A nanobody on the alanine-rich face of an MPN domain, read edit by edit

The surface this nanobody covers is mostly small and nonpolar: an alanine-lined stretch of helix that runs into a loop, flanked by a strand and further loops that add proline, methionine and isoleucine. A few charged or polar side chains stand among them. The target is an MPN domain-containing protein from an unclassified member of the Acidobacteriota. All structures and outcomes below are computed; none has been measured in a laboratory.

Target sequence: MASPAERHDAARLRTAPFVLPSALRQAMVAHARAAAPIECCGLLVGVGRRVMSLVPMRNVVESPTRFRIDDRAHIALQRALRATPALSIVGVYHSHPTGPSRPSPTDIAEAHYRGWLHVIVSLAGRPRVRGFVIEDGRAWPARLCTSDRAAGDG

Starting nanobody sequence: EVQLVESGGGLVQAGGSLRLSCAASGRTSSIYSMGWFRQAPGKERTFVARITWSGGRTYYADSVKGRFTISRDNAKNTVYLQMNSLKPEDTAIYYCAARALNELGADQYYWGQGTQVTVSS

This is the structural model for those sequences.
């Protein structure tokens, strides 16, 4: 079992903010609306906990309740990022066209990358954008800030 | 780049019909779906109908199911929206949309300039 110090460090990392600028949240909502009634999805590119750009991806299963990013497109992005070593894939987003802004049990079961930001865009009613870290079969809410000043001690 | 040109909008009485057309031009070989969205005054743009290029699978908003039919002519890179039993609530600017993949495989979407549909009571 994890020691008290290890549990404290894990909790602190899960509560540390991610930076997701308002323009990128708006771009996610636009993608979700363009893909509806099918779930949209895409990858988040940035540095550490700061998201700097979105890479919208096709949902190859074309489902209103499930998503899958084409493996070739994922690999192509990884290769393209080799030219800019400071950037990496830091997370994933997808939409729930009619469901809430929470990860489904399937979303949790299929999350395989530790430390990634998972963003859920719900179009049920007024659009909502929420972030999560998914690890060890659980989802933890992630604090989202719009800029480094809001995320840091400023 | 992909350009989309809508046509077929206009003024019609409730209960009437209109057929919208949207022609795609430019780099069209990577288009995988096309569809229609609409925006009423003071409202957000909302989904109406979509058709996939391969397989011709169609999707409709609940508010238009049974009244609207989307179809395609792949040889002309054109989609059509047949709108029957029109209601005043259908009044909006109708936008054609296309989704395509770029060279990286990233999902790209394109919009037309819109065509006005006005349904009078």
């Amino acid at each position: 079992m994890a020691s008290p110090a290890e549990r404290h460090d894990a909790a602190r990392l899960r509560t540390a903010p991610f930076v997701l600028p308002s323009a990128l949240r708006q771009a996610m909502v636009a993608h979700a609306r363009a893909a509806a009634p099918i779930e949209c999805c895409g990858l988040l590119v940035g540095v550490g906990r700061r998201v700097m750009s979105l890479v919208p991806m096709r949902n190859v299963v074309e489902s209103p309740t499930r998503f899958r990013i084409d493996d070739r497109a994922h690999i192509a992005l990884q290769r393209a990022l080799r030219a800019t070593p400071a950037l990496s894939i830091v997370g994933v987003y997808h939409s729930h066209p009619t469901g809430p802004s929470r990860p489904s049990p399937t979303d949790i079961a299929e999350a395989h990358y530790r430390g990634w930001l998972h963003v859920i865009v719900s179009l049920a009613g007024r659009p909502r954008v929420r972030g999560f870290v998914i690890e060890d079969g659980r989802a933890w809410p992630a604090r989202l800030c719009t800029s480094d000043r809001a995320a840091g001690d400023g | 780049e992909v350009q989309l040109v809508e046509s077929g909008g206009g003024l019609v009485q409730a209960g009437g019909s209109l057929r919208l057309s949207c022609a795609a031009s430019g780099r069209t070989s990577s288009i995988y779906s096309m569809g229609w969205f609409r925006q009423a005054p003071g409202k957000e743009r909302t989904f109406v109908a979509r058709i996939t290029w391969s397989g011709g699978r169609t999707y409709y908003a609940d508010s238009v199911k049974g009244r609207f039919t989307i179809s395609r002519d792949n040889a002309k890179n054109t989609v059509y929206l047949q709108m029957n039993s029109l209601k005043p609530e259908d009044t909006a600017i109708y936008y054609c949309a296309a989704r395509a993949l770029n060279e990286l495989g990233a999902d790209q979407y394109y919009w037309g300039q819109g065509t006005q549909v006005t349904v009078s009571s």

Numbers run sequentially along each chain, so the nanobody's do not follow an antibody scheme. On the target, the helix supplies A30, H31, R33, A34 and A35, and the loop continues with A36, P37 and I38. Nearby lie V55, P56, M57, R58 and E62, with A73, A76 and L77 on a second helix. On the nanobody, Y32 (CDR1) packs on R58, R50 and Y59 (CDR2) cover the A34 to I38 stretch, and CDR3 reaches H31, P56 and the second helix. Framework residues F37 and F47 lie against the alanines and P37.

The reference is the best design so far, at first the starting nanobody. Each variant is made from it and replaces it only if predicted to bind better. A slash joins edits made together.

Q: D107 sits in CDR3. What happens with D107N, which swaps the acid for its neutral amide?

A: Predicted affinity decreases, and the reference stays. D107 hydrogen-bonds to target H31, shares a backbone-to-backbone hydrogen bond with P56, and packs on P56 and M57. The model cannot place N107 with confidence, so none of these contacts can be relied on. The two side chains are nearly the same size, so bulk is probably not the cause.

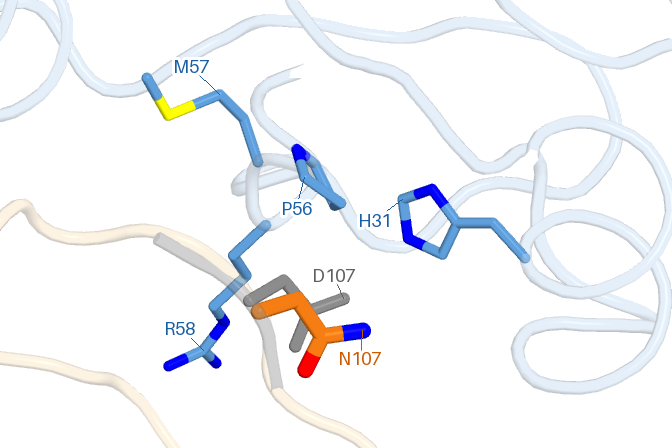
Close-up of D107N laid onto the earlier design's pose, with the old side chain gray, the new one orange and target residues H31, P56, M57 and R58 blue. Here and below, any dashes link polar atoms that lie close in one sampled model; the discussion ignores those that don't recur across predictions.

Q: R50 is in CDR2 and A106 in CDR3. How does R50L/A106P compare with the reference?

A: This variant is predicted to weaken binding, and it is not kept. R50's side chain hydrogen-bonds to the backbone of A34, A35 and A36 and lies against A35, while A106 only grazes V55, P56 and M57. Neither new residue has a dependable modelled position. Leucine cannot form hydrogen bonds through its side chain, which may matter at 50, but the pair cannot be separated.

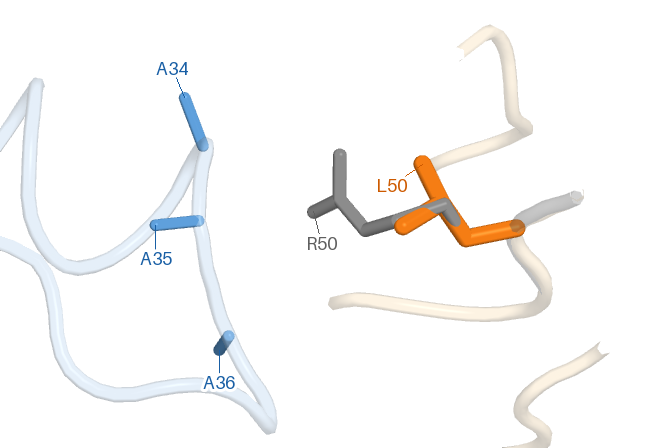
Close-up of R50L laid onto the earlier design's pose, with target residues A34, A35 and A36.

Q: Y109 lies near the end of CDR3. What does Y109M do, replacing an aromatic ring with a flexible, nonpolar chain?

A: Predicted affinity hardly moves, and the reference is retained. Y109 packs on H31 and A34; M109 keeps A34 but loses H31, and L104 elsewhere in CDR3 loses A76. Methionine's nonpolar character probably suits the alanine well enough to offset much of the loss.

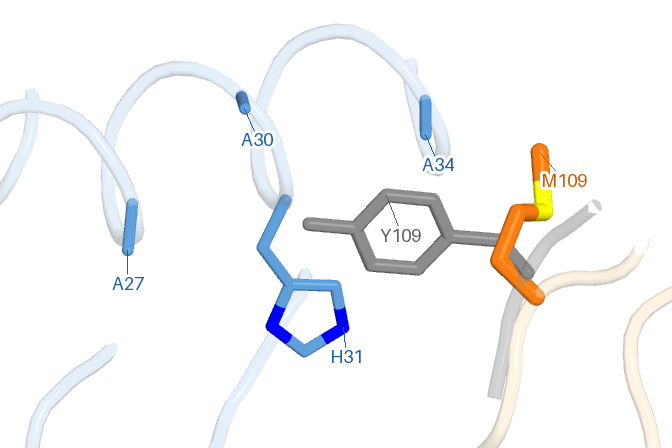
Close-up of Y109M, with target residues A27, A30, H31 and A34.

Q: L101 and D107 are both in CDR3. What follows from L101Q/D107G, which makes one polar and strips the other of its side chain?

A: The variant is predicted to bind less well than the reference, which stands. L101 has only a marginal contact with R58, whereas D107 holds H31 and P56 as before. Q101 and G107 both lack a confident placement. Glycine has no side chain with which to reach H31, a likely part of the loss, though Q101 may contribute too.

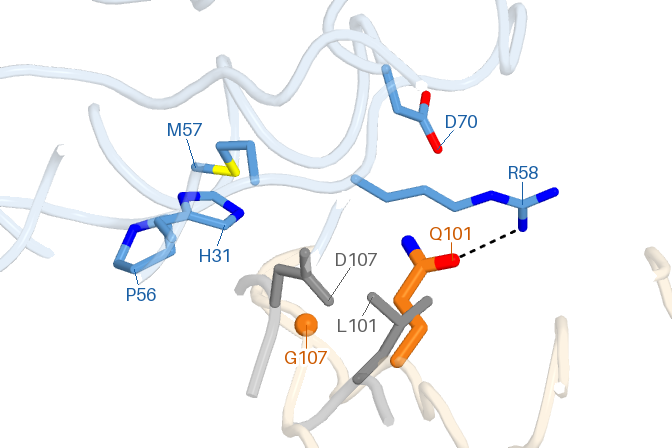
Close-up of L101Q and D107G, with target residues H31, P56, M57, R58 and D70.

Q: What if L101 is instead edited alone, to the larger aromatic of L101F?

A: Predicted affinity decreases again, so the reference does not change. L101's light touch on R58 gives way to a ring the model cannot position reliably. The extra bulk may be hard to accommodate, but so slight a starting contact does not really explain the drop.

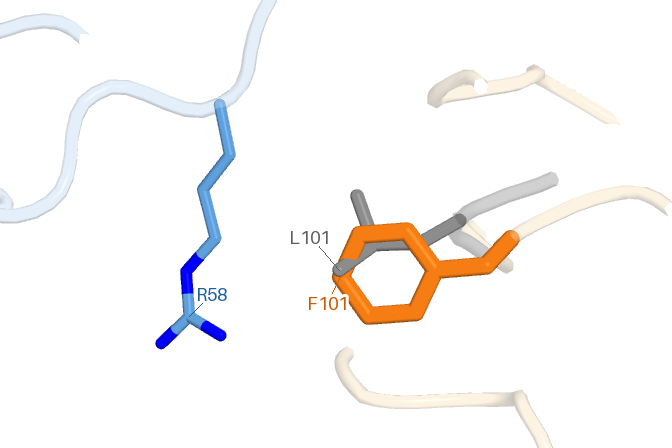
Close-up of L101F laid onto the earlier design's pose, with target residue R58.

Q: R50I/R99E edits two arginines, one in CDR2 and one in CDR3. Where does that leave the design?

A: It is predicted to weaken binding, and the edits are dropped. R50 loses its hydrogen bonds to the backbone of A34, A35 and A36, and R99 loses a hydrogen bond to H31 and its packing on A35. Neither replacement settles in the model. Isoleucine, like leucine, offers no hydrogen bond at 50, but the effect of E99 is mixed in.

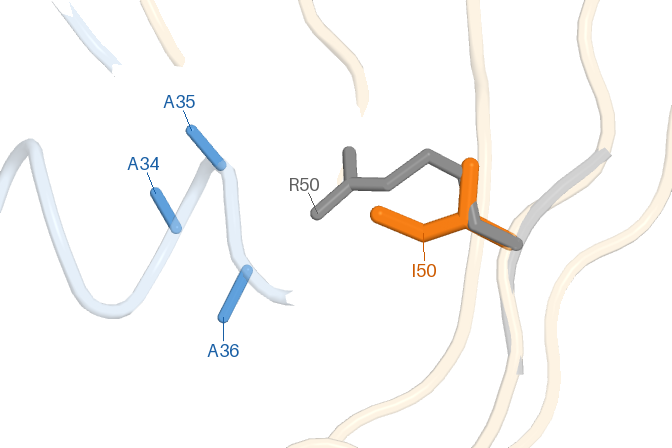
Close-up of R50I laid onto the earlier design's pose, with target residues A34, A35 and A36.

Q: Back at position 107, what does D107R do, reversing the charge and lengthening the side chain?

A: Binding is predicted to weaken relative to the reference, which remains in place. The contacts to H31, P56 and M57 are replaced by an arginine with no trustworthy pose. Target R58 is close by, so a second positive charge is probably unwelcome here.

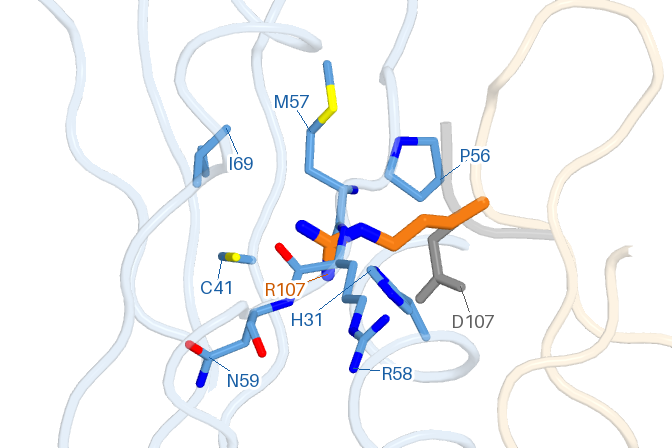
Close-up of D107R laid onto the earlier design's pose, with target residues H31, C41, P56, M57, R58, N59 and I69.

Q: T52 is in CDR2. What does T52I do, exchanging a hydroxyl for more hydrocarbon?

A: Predicted affinity increases by a large margin, and this variant becomes the reference. T52 scarcely meets E62, while I52 packs on both I38 and E62. Y59 also gains a hydrogen bond to the backbone of E62 and packing on P64, although R50 loses its bond to the backbone of A35 and L104 loses A76. The likely gain is nonpolar contact between I52 and I38.

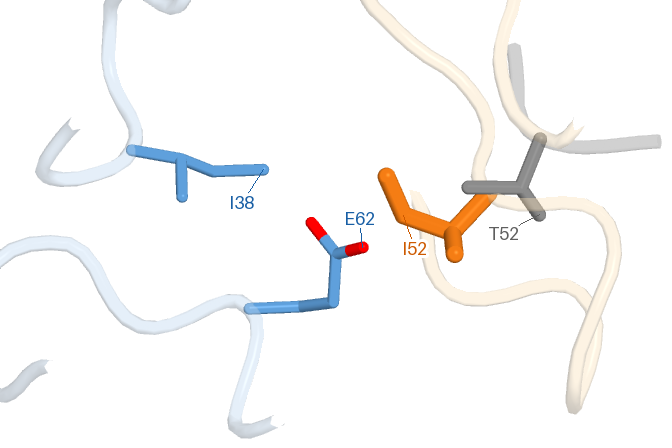
Close-up of T52I, with target residues I38 and E62.

Q: With I52 now in the reference, what does I52L/G105E do, reshaping that side chain and adding an acid in CDR3?

A: The variant is predicted to bind less well, so I52 and G105 both stay. L52 still packs on E62 but no longer on I38, and Y59 loses P64. E105 packs on A73, yet it brings a negative charge close to target D70, where repulsion is a plausible cost. The two edits cannot be judged apart.

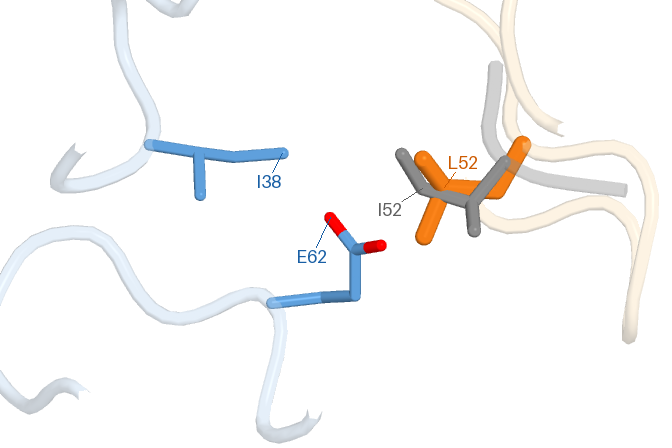
Close-up of I52L, with target residues I38 and E62.

Q: How does L101Y fare, placing a ring with a hydroxyl at that CDR3 position?

A: Predicted affinity decreases sharply, and L101 is kept. Both L101 and Y101 pack on R58, and Y32 even gains contact with E62, but I52 loses I38. That one loss seems too small to account for the result; the added bulk may disturb the fit in ways the contacts do not show.

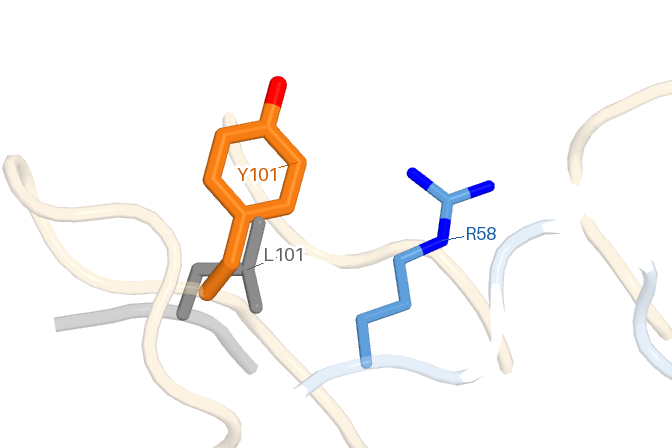
Close-up of L101Y, with target residue R58.

Q: Y59 is in CDR2. What does Y59E do, trading a large aromatic for an acid?

A: It is predicted to weaken binding severely, and the reference holds. Y59 packs on P37, I38 and P64, and its side chain hydrogen-bonds to the backbone of E62. E59 finds no reliable position. An acid offers little to the nonpolar residues here and would probably be repelled by E62.

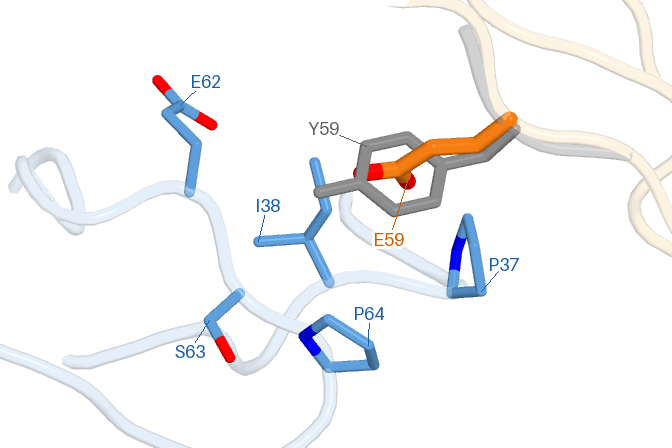
Close-up of Y59E laid onto the earlier design's pose, with target residues P37, I38, E62, S63 and P64.

Q: What does R99L do in CDR3, where a long charged side chain becomes a compact nonpolar one?

A: Predicted affinity increases, and the variant becomes the new reference, carrying I52 and L99. R99 and L99 both pack on A35. Around them, F37 gains A36, R50 gains P37, and D107 adds packing on H31. Leucine probably suits the alanine better because it has no charge to bury.

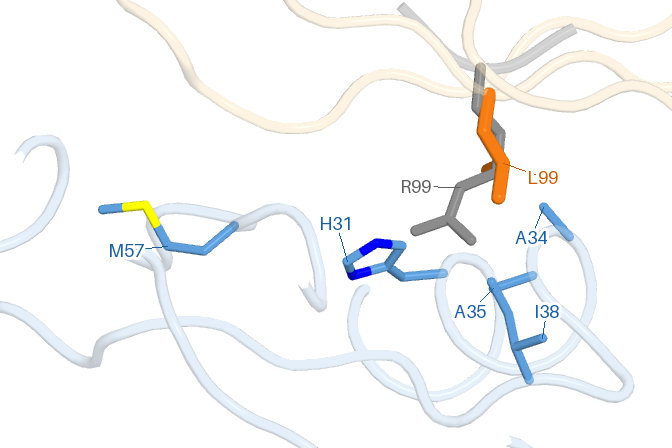
Close-up of R99L, with target residues H31, A34, A35, I38 and M57.

Q: Y32 is in CDR1. Does Y32D, an acid facing a positively charged region, help or hurt?

A: It is predicted to weaken binding greatly, so Y32 stays. The tyrosine packs on R58; D32 has no settled pose, despite a charge opposite to R58's. The broad aromatic surface seems to be worth more here than a possible charge pair.

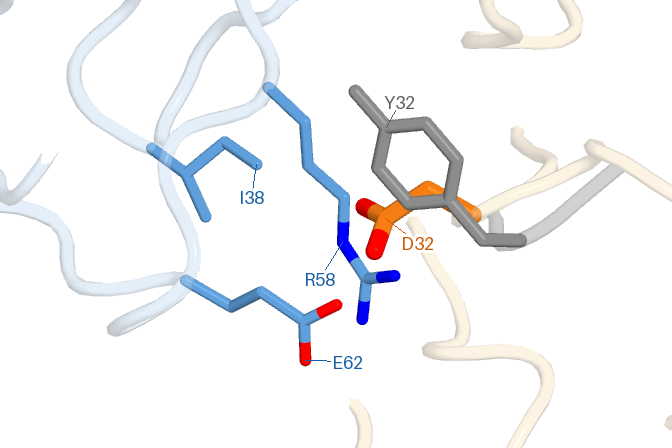
Close-up of Y32D laid onto the earlier design's pose, with target residues I38, R58 and E62.

Q: What happens with R57S/D107A, which shortens one side chain in CDR2 and one in CDR3?

A: Predicted affinity decreases by a wide margin, and neither edit is kept. R57 forms a salt bridge with E62 and a hydrogen bond to its backbone; D107 bonds to H31 and P56 and packs on H31, P56, M57 and R58. S57 and A107 are both placed without confidence. Serine has no charge to pair with E62, but the loss cannot be divided between the two sites.

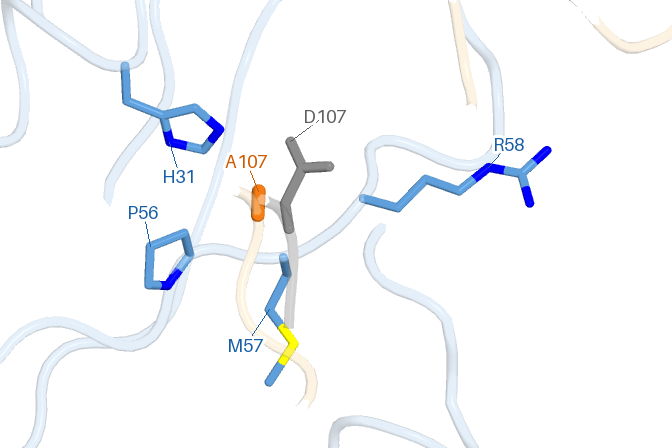
Close-up of D107A laid onto the earlier design's pose, with target residues H31, P56, M57 and R58.

Q: And D107S/Y109P, two edits close together in CDR3?

A: This variant is predicted to bind about as well as the reference, which is left unchanged. S107 keeps the backbone hydrogen bond with P56 and the packing on P56 and M57, but gives up H31 and R58. P109 keeps A34 and loses A30 and H31. L99 gains A34, while F37 loses A36 and L101 loses R58. The contacts kept and gained may roughly balance those lost.

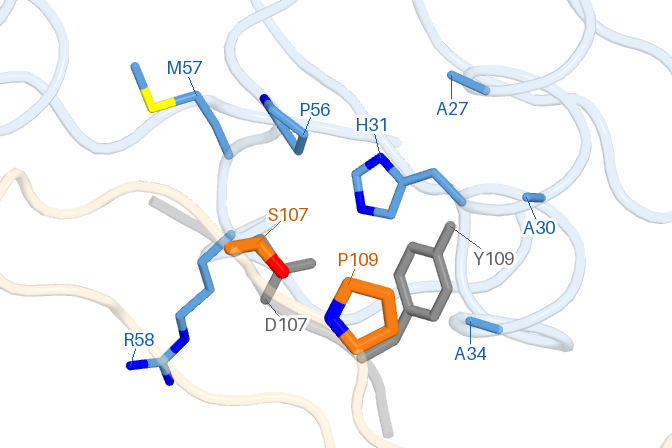
Close-up of D107S and Y109P, with target residues A27, A30, H31, A34, P56, M57 and R58.

Q: G56 is in CDR2 and A106 in CDR3. What does G56D/A106F do, adding an acid and a large aromatic?

A: Predicted affinity increases, and both edits enter the reference. A106 barely reaches V55 and P56, whereas F106 packs on V55, M57, A73 and L77. Position 56 has no steady target contact before or after. The large nonpolar ring suits this nonpolar cluster and is the likelier source of the gain, but D56 was never tested alone.

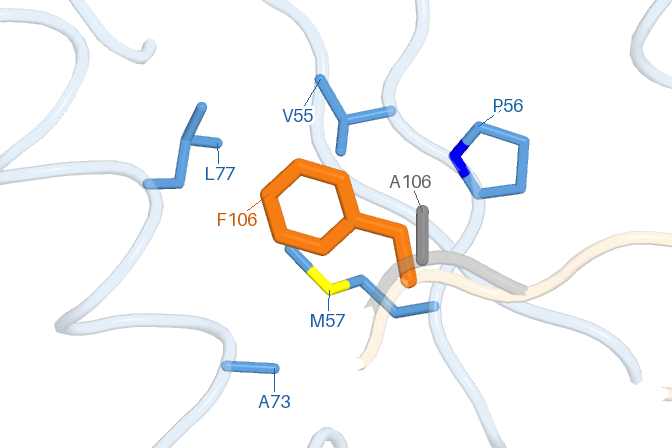
Close-up of A106F, with target residues V55, P56, M57, A73 and L77.

Q: What does Y109R do to this new reference, putting a positive charge at the end of CDR3?

A: It is predicted to weaken binding, so Y109 remains. The tyrosine packs on A30, H31 and A34; the arginine keeps H31 and A34 but loses A30. A charged side chain is probably a poorer match than a ring for a surface lined with alanine.

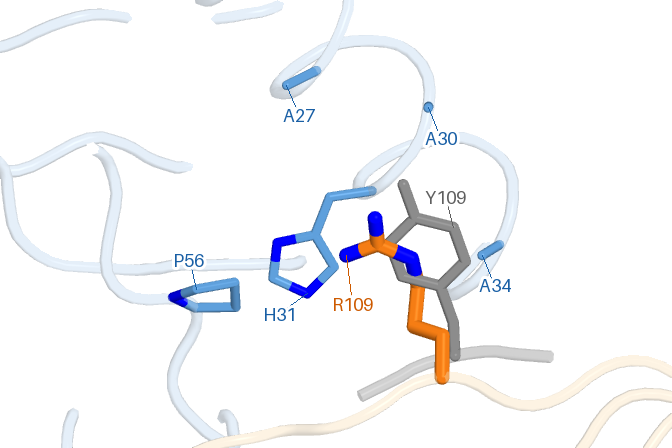
Close-up of Y109R, with target residues A27, A30, H31, A34 and P56.

The overall best is therefore the design with T52I, R99L, G56D and A106F, predicted to bind far better than the starting nanobody.

Final nanobody sequence: EVQLVESGGGLVQAGGSLRLSCAASGRTSSIYSMGWFRQAPGKERTFVARIIWSGDRTYYADSVKGRFTISRDNAKNTVYLQMNSLKPEDTAIYYCAALALNELGFDQYYWGQGTQVTVSS

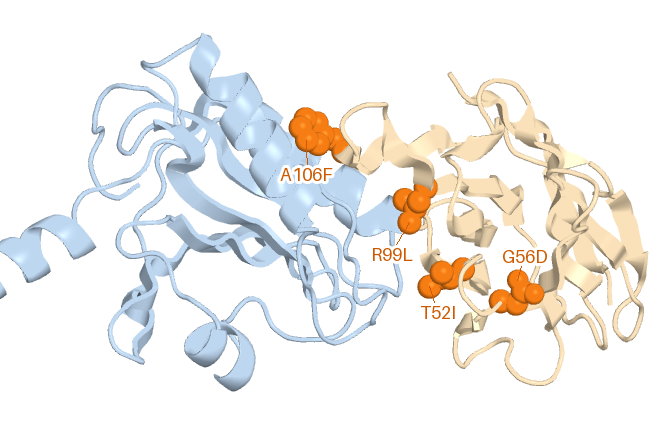
The whole final complex, with the target pale blue, the binder pale orange and the side chains that differ from the start shown as orange spheres.

What does this target want from a binder? Above all, the predictions favor nonpolar side chains shaped to its small, nonpolar surface. Position 52 calls for isoleucine against I38; leucine lost that contact, though in a paired variant. Position 99 favors leucine over arginine beside A35. Position 106 appears to want a large aromatic among V55, M57, A73 and L77, with the reservation that F106 arrived together with D56. Position 101 favors leucine: both aromatics tried alone did worse, for reasons the contacts leave unclear.

Tyrosines at 32 and 59 are best kept, since an acid at either site is predicted to be very costly. Position 109 is more forgiving: methionine, and proline in a pair, came out about level, but arginine did worse.

Polar groups are favored where they have a definite partner. R50 reaches the backbone of the alanine stretch, and both aliphatic replacements fell short, each in a pair. R57 reaches E62, though its value was never isolated. D107 joins H31 and P56. Asparagine and arginine there did worse on their own, as did glycine and alanine in pairs; serine, also in a pair, held level while keeping the P56 backbone bond.

The predictions advise against acids near E62 or D70, extra positive charge near R58, and added bulk at 101.